# Reading a nanobody interface with a TfoX/Sxy family protein

The starting design is a nanobody that lays its CDR3 loop across helices of its target, a TfoX/Sxy family protein from Rhodobacterales, with CDR1, CDR2 and the framework also touching. Every structure here is computed, and every verdict on binding comes from a prediction rather than a measurement.

Target sequence: MPKSDPDDLQSLRNIGPAMAQSLRKAGIKTASDLRELGADQAYIALLRSGVSPHFIMYYVLHMALQGRAWNDCKGAEKVQLRASFDQICNDHYDPDRSEFERQMDILGLRAK

Starting binder: EVQLQASGGGLVQAGGSLRLSCAASGSIKSTIRFAWYRQSPGKERELVAKSVGGTTSYADSVKGRFTISNDAAKNTVDLQMNSLKPEDTAVYYCNADFFVYVNRKLRLEFVWGQGTQVTVSS

In silico complex, binder last:
């Protein structure tokens, strides 16, 4: 498929066909939408659409949005991204349970 | 601001049917998932049914009796509940994950409707 459309997801560095398909399934259909969401919200959407946690996928999104090669992420930056990834997965992986519990606490709807 | 409004709860005899409806309002760009949950007194709340990208799934306790569906014309997500049992008595909650615009920025929001009481008498 030609990649001449600058708003095609695959126009972004590091974004291949498999990643683009996953993003579209999560409702992120264009490079503009991905840029507006940012890497963290996009990854949360991937998790909530059923994608299993994968750290490389997470930091590839960060690198893509910065125009950097996926393997340019090293050292302290990679450590910080790992910490962010772990927190996002703890909060949003298995969204039926974690999000439901958090919202029920906020709404005060726990049964006695 | 996006809101969900659940309706359709009530009192029904065992073996009967109810249709719950969850209407979305506001400026929604697109939707990732819809879900129905329920909670009975003294029990942990549970997922009843969900739809993600058109793929539906159900808790074992409701398979074959409940159907989640999307009505695009009414902009609702419905839960058809058939062959109701006293064990289905609970407060039912709808939930959806939306992409919305806030101040011209695209945001992912997790939205809950207020609960609707379903009571199934024997």
């Amino acid at each position: 498929m030609p990649k001449s459309d600058p708003d095609d997801l695959q126009s972004l560095r590091n974004i291949g066909p498999a990643m683009a398909q996953s993003l579209r399934k999560a409702g992120i259909k264009t490079a503009s939408d991905l840029r507006e969401l940012g890497a963290d919200q996009a990854y949360i959407a991937l998790l909530r659409s059923g994608v299993s946690p994968h750290f490389i996928m997470y930091y590839v999104l960060h690198m893509a949005l910065q125009g950097r090669a996926w393997n340019d992420c090293k050292g302290a930056e990679k450590v910080q991204l790992r910490a962010s990834f772990d927190q996002i997965c703890n909060d949003h992986y298995d969204p039926d349970r974690s999000e439901f519990e958090r919202q029920m606490d906020i709404l005060g709807l726990r049964a006695k | 601001e996006v809101q969900l409004q659940a309706s359709g709860g009530g009192l029904v005899q065992a073996g009967g049917s109810l249709r719950l409806s969850c209407a979305a309002s506001g400026s929604i760009k697109s939707t990732i998932r819809f879900a129905w949950y329920r909670q009975s007194p003294g029990k942990e709340r549970e997922l009843v049914a969900k739809s993600v990208g058109g793929t539906t799934s159900y808790a074992d306790s409701v398979k074959g009796r409940f159907t989640i569906s999307n009505d695009a014309a009414k902009n609702t997500v419905d839960l058809q509940m058939n062959s109701l049992k006293p064990e289905d008595t609970a407060v039912y909650y709808c939930n959806a994950d939306f992409f919305v615009y806030v101040n011209r920025k695209l945001r992912l929001e997790f939205v809950w409707g207020q609960g609707t009481q379903v009571t199934v008498s024997s």

Numbering runs sequentially along each chain, not by an antibody scheme. The binder's Phe99, Leu106, Leu108 and Phe110 cover a surface that includes target Leu37, Ile44 and Ala45. Salt bridges join binder Lys29 to target Asp33, binder Asp97 to target Arg48, and binder Arg33 and Lys50 to target Asp96.

All swaps are in the binder. Each mutant is made from the running best, initially the starting design, and compared with it.

## CDR3 and the target's helices

Is the mutant with Lys29 to Phe and Phe110 to Asp predicted to bind more tightly than the running best? No; predicted binding is far weaker. Lys29 normally pairs with target Asp33, while Phe110 rests against target Ile44, Arg48 and His92. The mutant has no reliable docked position, perhaps because it gives up both a charge pair and a broad nonpolar contact.

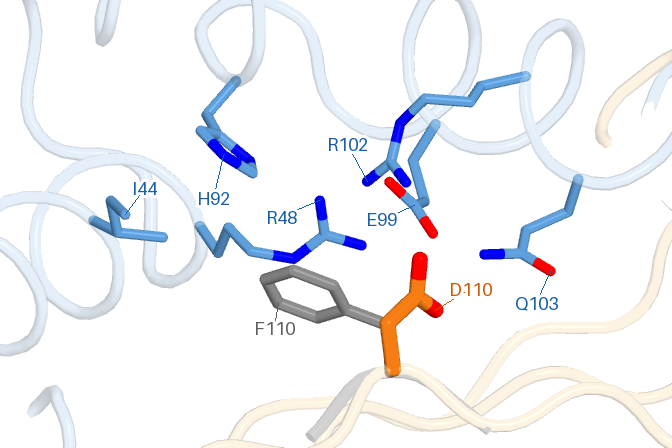
Phe110 to Asp, overlaid on the earlier pose, with the old side chain gray, the new one orange and target residues including Ile44, Arg48 and His92 blue. In every panel, a dashed line is a polar contact in that particular model; the description keeps to bonds found in a majority of the models.

Are Tyr101 to Arg and Phe110 to Asn expected to make the binder stickier? No, it is expected to be less sticky. Tyr101 only grazes target Asp33 and Glu36, whereas Arg101 forms a salt bridge with that glutamate. Asn110, however, merely brushes target Arg48, so the lost ring packing may outweigh the new bridge.

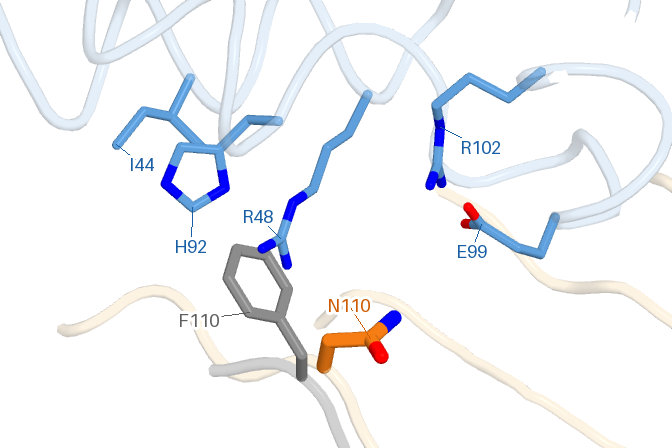
Phe110 to Asn beside target Ile44, Arg48 and His92.

Do Val52 to Ile, Asp97 to Glu and Tyr101 to Asp weaken the predicted interaction? Yes, greatly, and the mutant cannot be placed with confidence. Longer side chains may disturb the fit of Val52 against target Ser49 and of Asp97 against target Arg48. Asp101 would also bring negative charge toward the target's acidic Asp33 and Glu36.

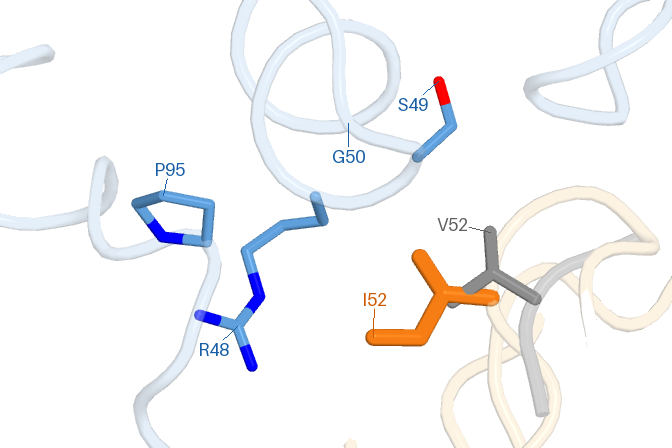
Val52 to Ile near target Arg48, Ser49, Gly50 and Pro95.

Does the mutant with Arg33 to Thr and Leu108 to Ile bind more tightly in the model? No; modelled binding is weaker. Ile108 keeps the backbone hydrogen bond to target Gln41 and the packing against target Ile44 and Ala45. Thr33 loses the salt bridge to target Asp96, a plausible cost. Elsewhere, binder Val52 and Tyr101 gain contacts with target Lys25 and Glu36 respectively, while binder Leu106 leaves target Asp33.

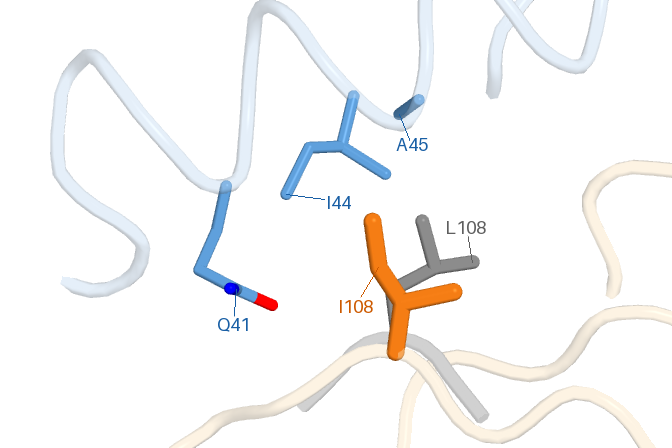
Leu108 to Ile with target Gln41, Ile44 and Ala45.

Are Arg33 to Tyr, Val52 to Asp and Leu108 to His predicted to make the binder stickier? No, much less sticky. No dependable pose emerges, but tyrosine cannot replace the salt bridge to target Asp96. The other swaps put polar groups where hydrocarbon side chains meet target Ser49, Ile44 and Ala45.

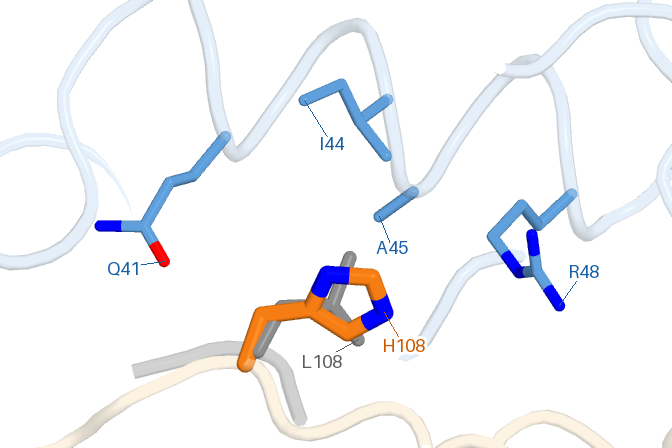
Leu108 to His, overlaid on the earlier pose, near target Gln41, Ile44 and Ala45.

## The salt bridges and their nonpolar neighbors

Do Lys29 to Leu and Arg33 to Lys weaken the computed interaction? Yes, severely, leaving the binder's placement uncertain. Leucine has no charge to offer target Asp33. Lysine stays positive but is shorter than arginine and lacks its forked tip, so it may not meet target Asp96 in the same way.

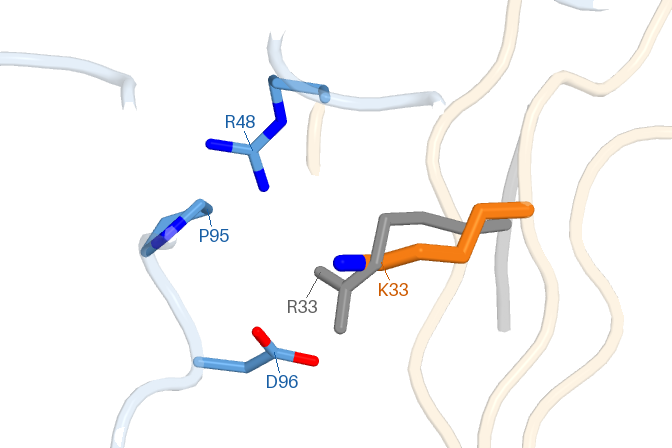
Arg33 to Lys beside target Arg48, Pro95 and Asp96.

Is tighter binding predicted for Leu106 to Arg with Phe110 to His? No; it is predicted to be far weaker, with no trustworthy pose. Leu106 lies against target Asp33, Glu36 and Leu37. Arginine might seem to suit those acids, but it may fit the target's leucine poorly, while histidine offers target Ile44 a smaller, more polar ring.

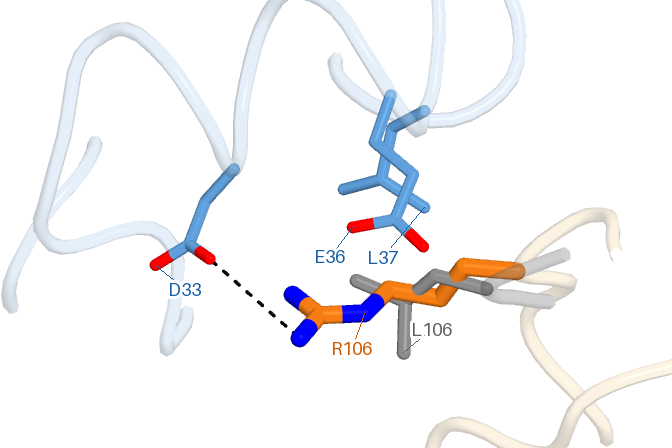
Leu106 to Arg with target Asp33, Glu36 and Leu37.

Should we expect a stickier binder from Asp97 to Gln and Leu106 to Ile? No, the prediction is far less sticky. Neutral glutamine cannot keep the salt bridge to target Arg48, and isoleucine branches closer to the backbone, which may change the fit against target Leu37. Without a credible pose, both explanations remain guesses.

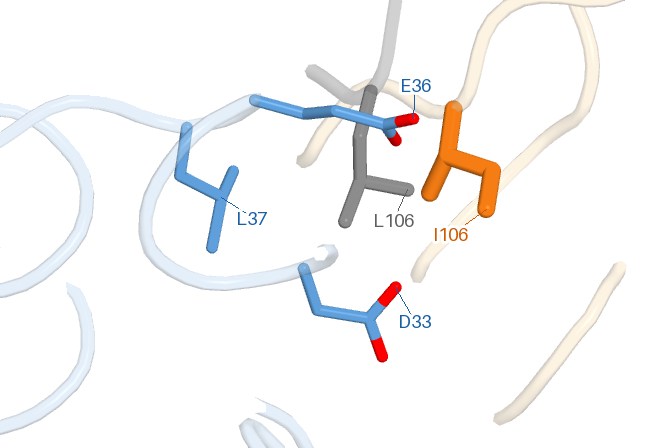
Leu106 to Ile, overlaid on the earlier pose, beside target Asp33, Glu36 and Leu37.

Do Phe99 to Gln and Leu106 to Arg weaken the modelled interaction? Yes, by a wide margin. Phe99 covers target Gly27, Ile28, Leu37 and Ala45, sharing that leucine with binder Leu106. Making both side chains polar probably dismantles this nonpolar cluster, though the new contacts cannot be read reliably.

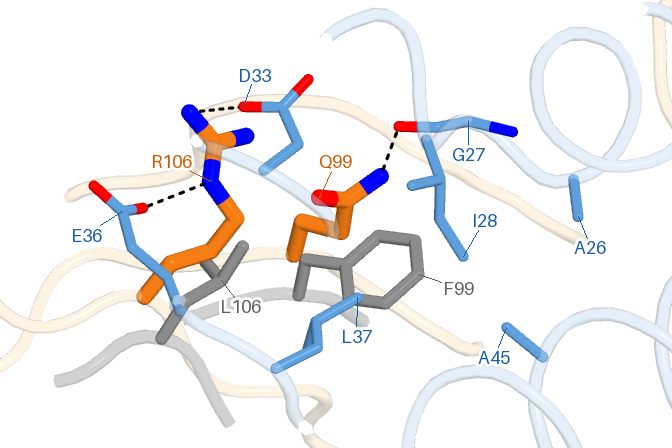
Phe99 to Gln and Leu106 to Arg around target Ile28, Glu36, Leu37 and Ala45.

Is the mutant with Lys29 to Phe and Phe110 to Asn computed to bind more tightly? No; computed binding is weaker, and the pose is uncertain. It gives up the charge facing target Asp33 and the ring facing target Ile44. Yet it falls less far than the first mutant, which differs only in having Asp110, suggesting that this site tolerates a neutral amide better than an acid.

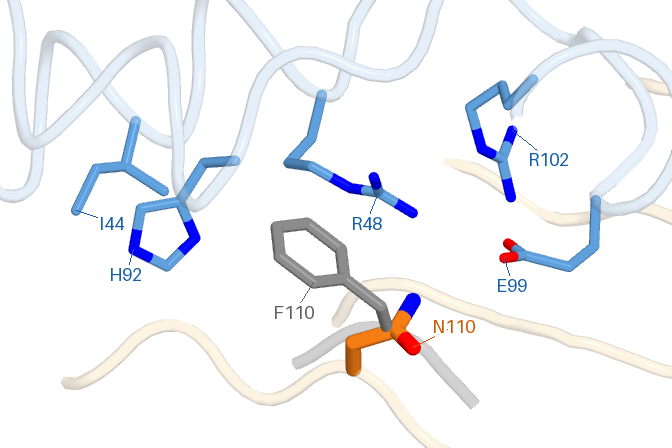
Phe110 to Asn among target Ile44, Arg48, His92 and Glu99.

## CDR1 alongside CDR3

Are Ile32 to Tyr, Arg33 to Ala and Phe99 to Trp expected to add stickiness? No, they are expected to remove a great deal. Larger rings may crowd the spots where Ile32 meets target Ala45 and Ser49 and Phe99 meets target Leu37. Alanine also cannot pair with target Asp96. No convincing pose is available to test these ideas.

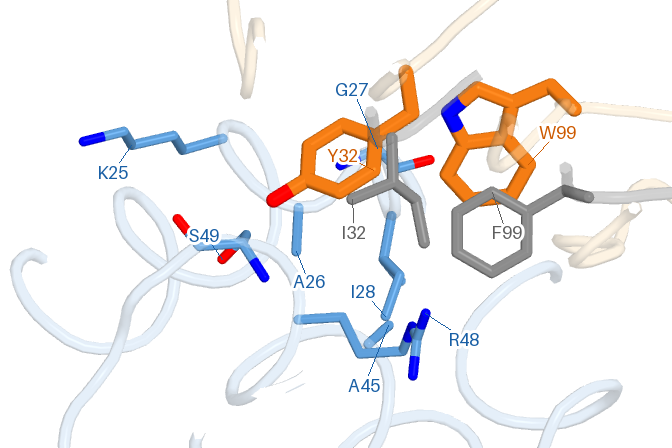
Ile32 to Tyr and Phe99 to Trp, overlaid on the earlier pose, near target Gly27, Leu37, Ala45 and Ser49.

Do Ile32 to Thr, Arg33 to Asp and Leu106 to Val weaken the predicted interaction? Yes, sharply, and the docking becomes unreliable. Threonine and valine offer less nonpolar surface to target Ala45 and Leu37 respectively. Reversing the charge at binder position 33 could turn attraction to target Asp96 into repulsion.

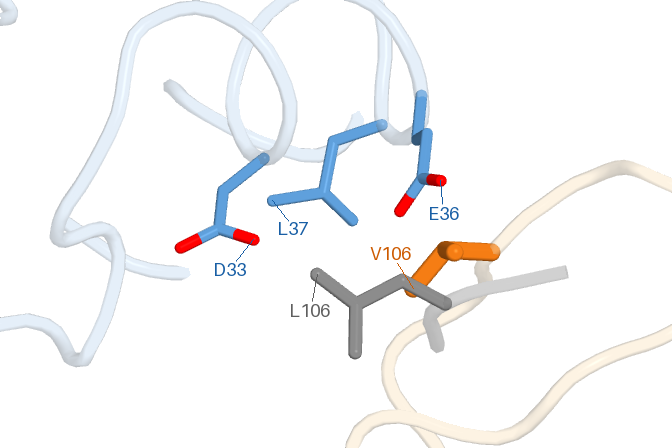
Leu106 to Val beside target Asp33, Glu36 and Leu37.

Does the model give tighter binding for Lys29 to His, Asn103 to Gly and Phe110 to Asn? No, it gives weaker binding and no settled pose. Histidine, usually neutral, is probably a poor partner for target Asp33, and asparagine lacks the ring that covers target Ile44. Asn103 has no lasting target contact, so its part is unclear.

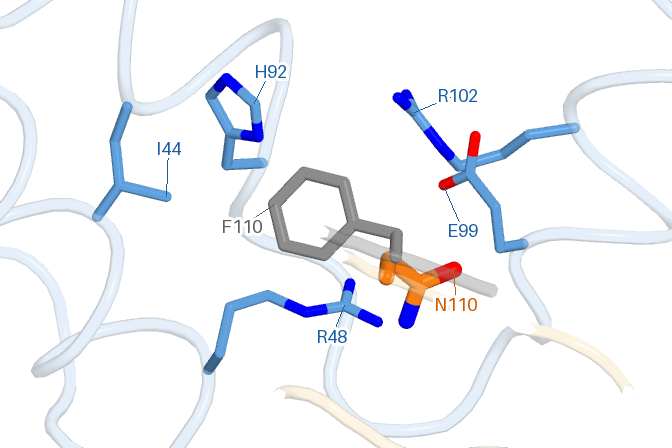
Phe110 to Asn near target Ile44, Arg48 and His92.

## The rim and center of the interface

Are Gly53 to Asp, Arg104 to Gly and Lys105 to Arg predicted to make the binder stickier? Yes, it is predicted to be stickier, and this mutant becomes the running best. None of the old residues touches the target consistently. Now Asp53 rests against target Lys25, where opposite charges may help although no salt bridge appears, and Gly104 and Arg105 skim target Glu36. Binder Lys50 gains packing against target Asp96, while binder Arg45 leaves target Phe100. All three swaps carry forward, their separate shares unknown.

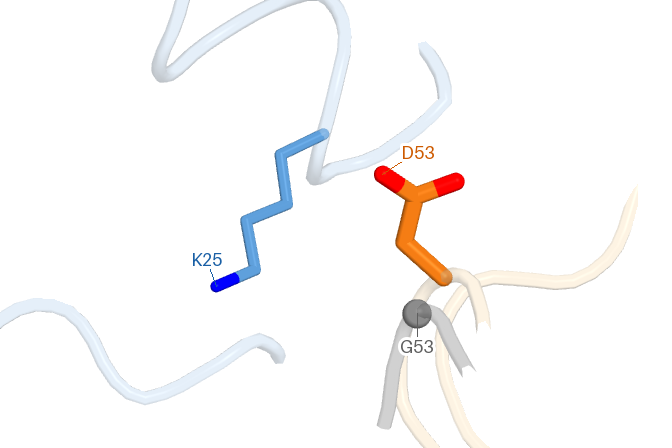
Gly53 to Asp beside target Lys25.

Do Lys29 to Tyr, Arg33 to Val and Phe110 to Glu weaken the computed interaction of this new running best? Yes, drastically. The swaps remove the positive partners of target Asp33 and Asp96 and replace the ring against target Ile44 with an acid. Any of these could explain why the mutant finds no clear position.

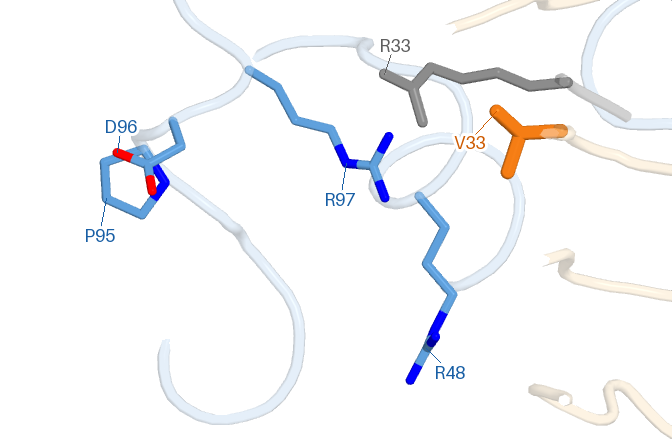
Arg33 to Val near target Arg48, Pro95, Asp96 and Arg97.

Is the mutant with Phe99 to Ile and Tyr101 to Arg predicted to bind more tightly than the running best? Yes, far more tightly, and both swaps are kept. Ile99 holds on to target Gly27 and Leu37 but lets go of target Ile28 and Ala45. Arg101 forms a salt bridge with target Glu36, where the tyrosine has no stable contact. Binder Ser30 gains a hydrogen bond to the backbone of target Gly27, and binder Ile32 reaches target Arg48. The smaller residue at position 99 may let CDR1 settle closer, but neither swap is tested alone.

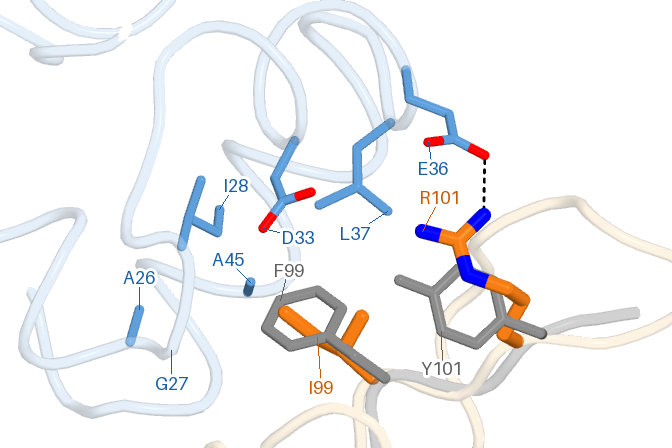
Phe99 to Ile and Tyr101 to Arg with target Gly27, Ile28, Glu36 and Leu37.

## The whole interface

That mutant is the overall best, with far better predicted binding than the start. It carries Gly53 to Asp, Phe99 to Ile, Tyr101 to Arg, Arg104 to Gly and Lys105 to Arg.

Final binder: EVQLQASGGGLVQAGGSLRLSCAASGSIKSTIRFAWYRQSPGKERELVAKSVDGTTSYADSVKGRFTISNDAAKNTVDLQMNSLKPEDTAVYYCNADFIVRVNGRLRLEFVWGQGTQVTVSS

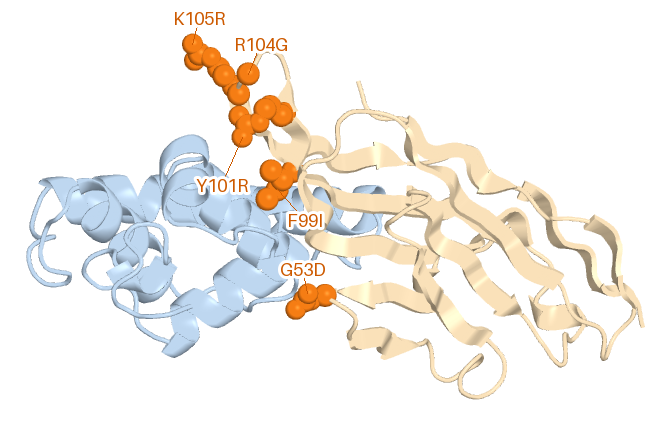
The final complex, with the target pale blue, the binder pale orange and the side chains that differ from the start as orange spheres.

What does this target want from a binder? Because the swaps come in groups, lessons about single positions are inferences. The predictions favor a nonpolar center: binder Ile32, Ile99, Leu106, Leu108 and Phe110 over the surface around target Leu37, Ile44 and Ala45. Around it they favor matched charges, with binder Lys29 facing target Asp33, binder Arg33 and Lys50 facing target Asp96, and binder Asp97 facing target Arg48.

Both predicted gains preserve those pairs and recruit previously idle positions, including binder Asp53 near target Lys25 and binder Arg101 at target Glu36. Such additions seem to depend on an intact center, since Arg101 also appears in a losing mutant that lacks Phe110. The predictions therefore favor keeping the ring at binder position 110 and the leucines at 106 and 108, while avoiding polar or bulkier replacements in the center and any swap that breaks an established salt bridge.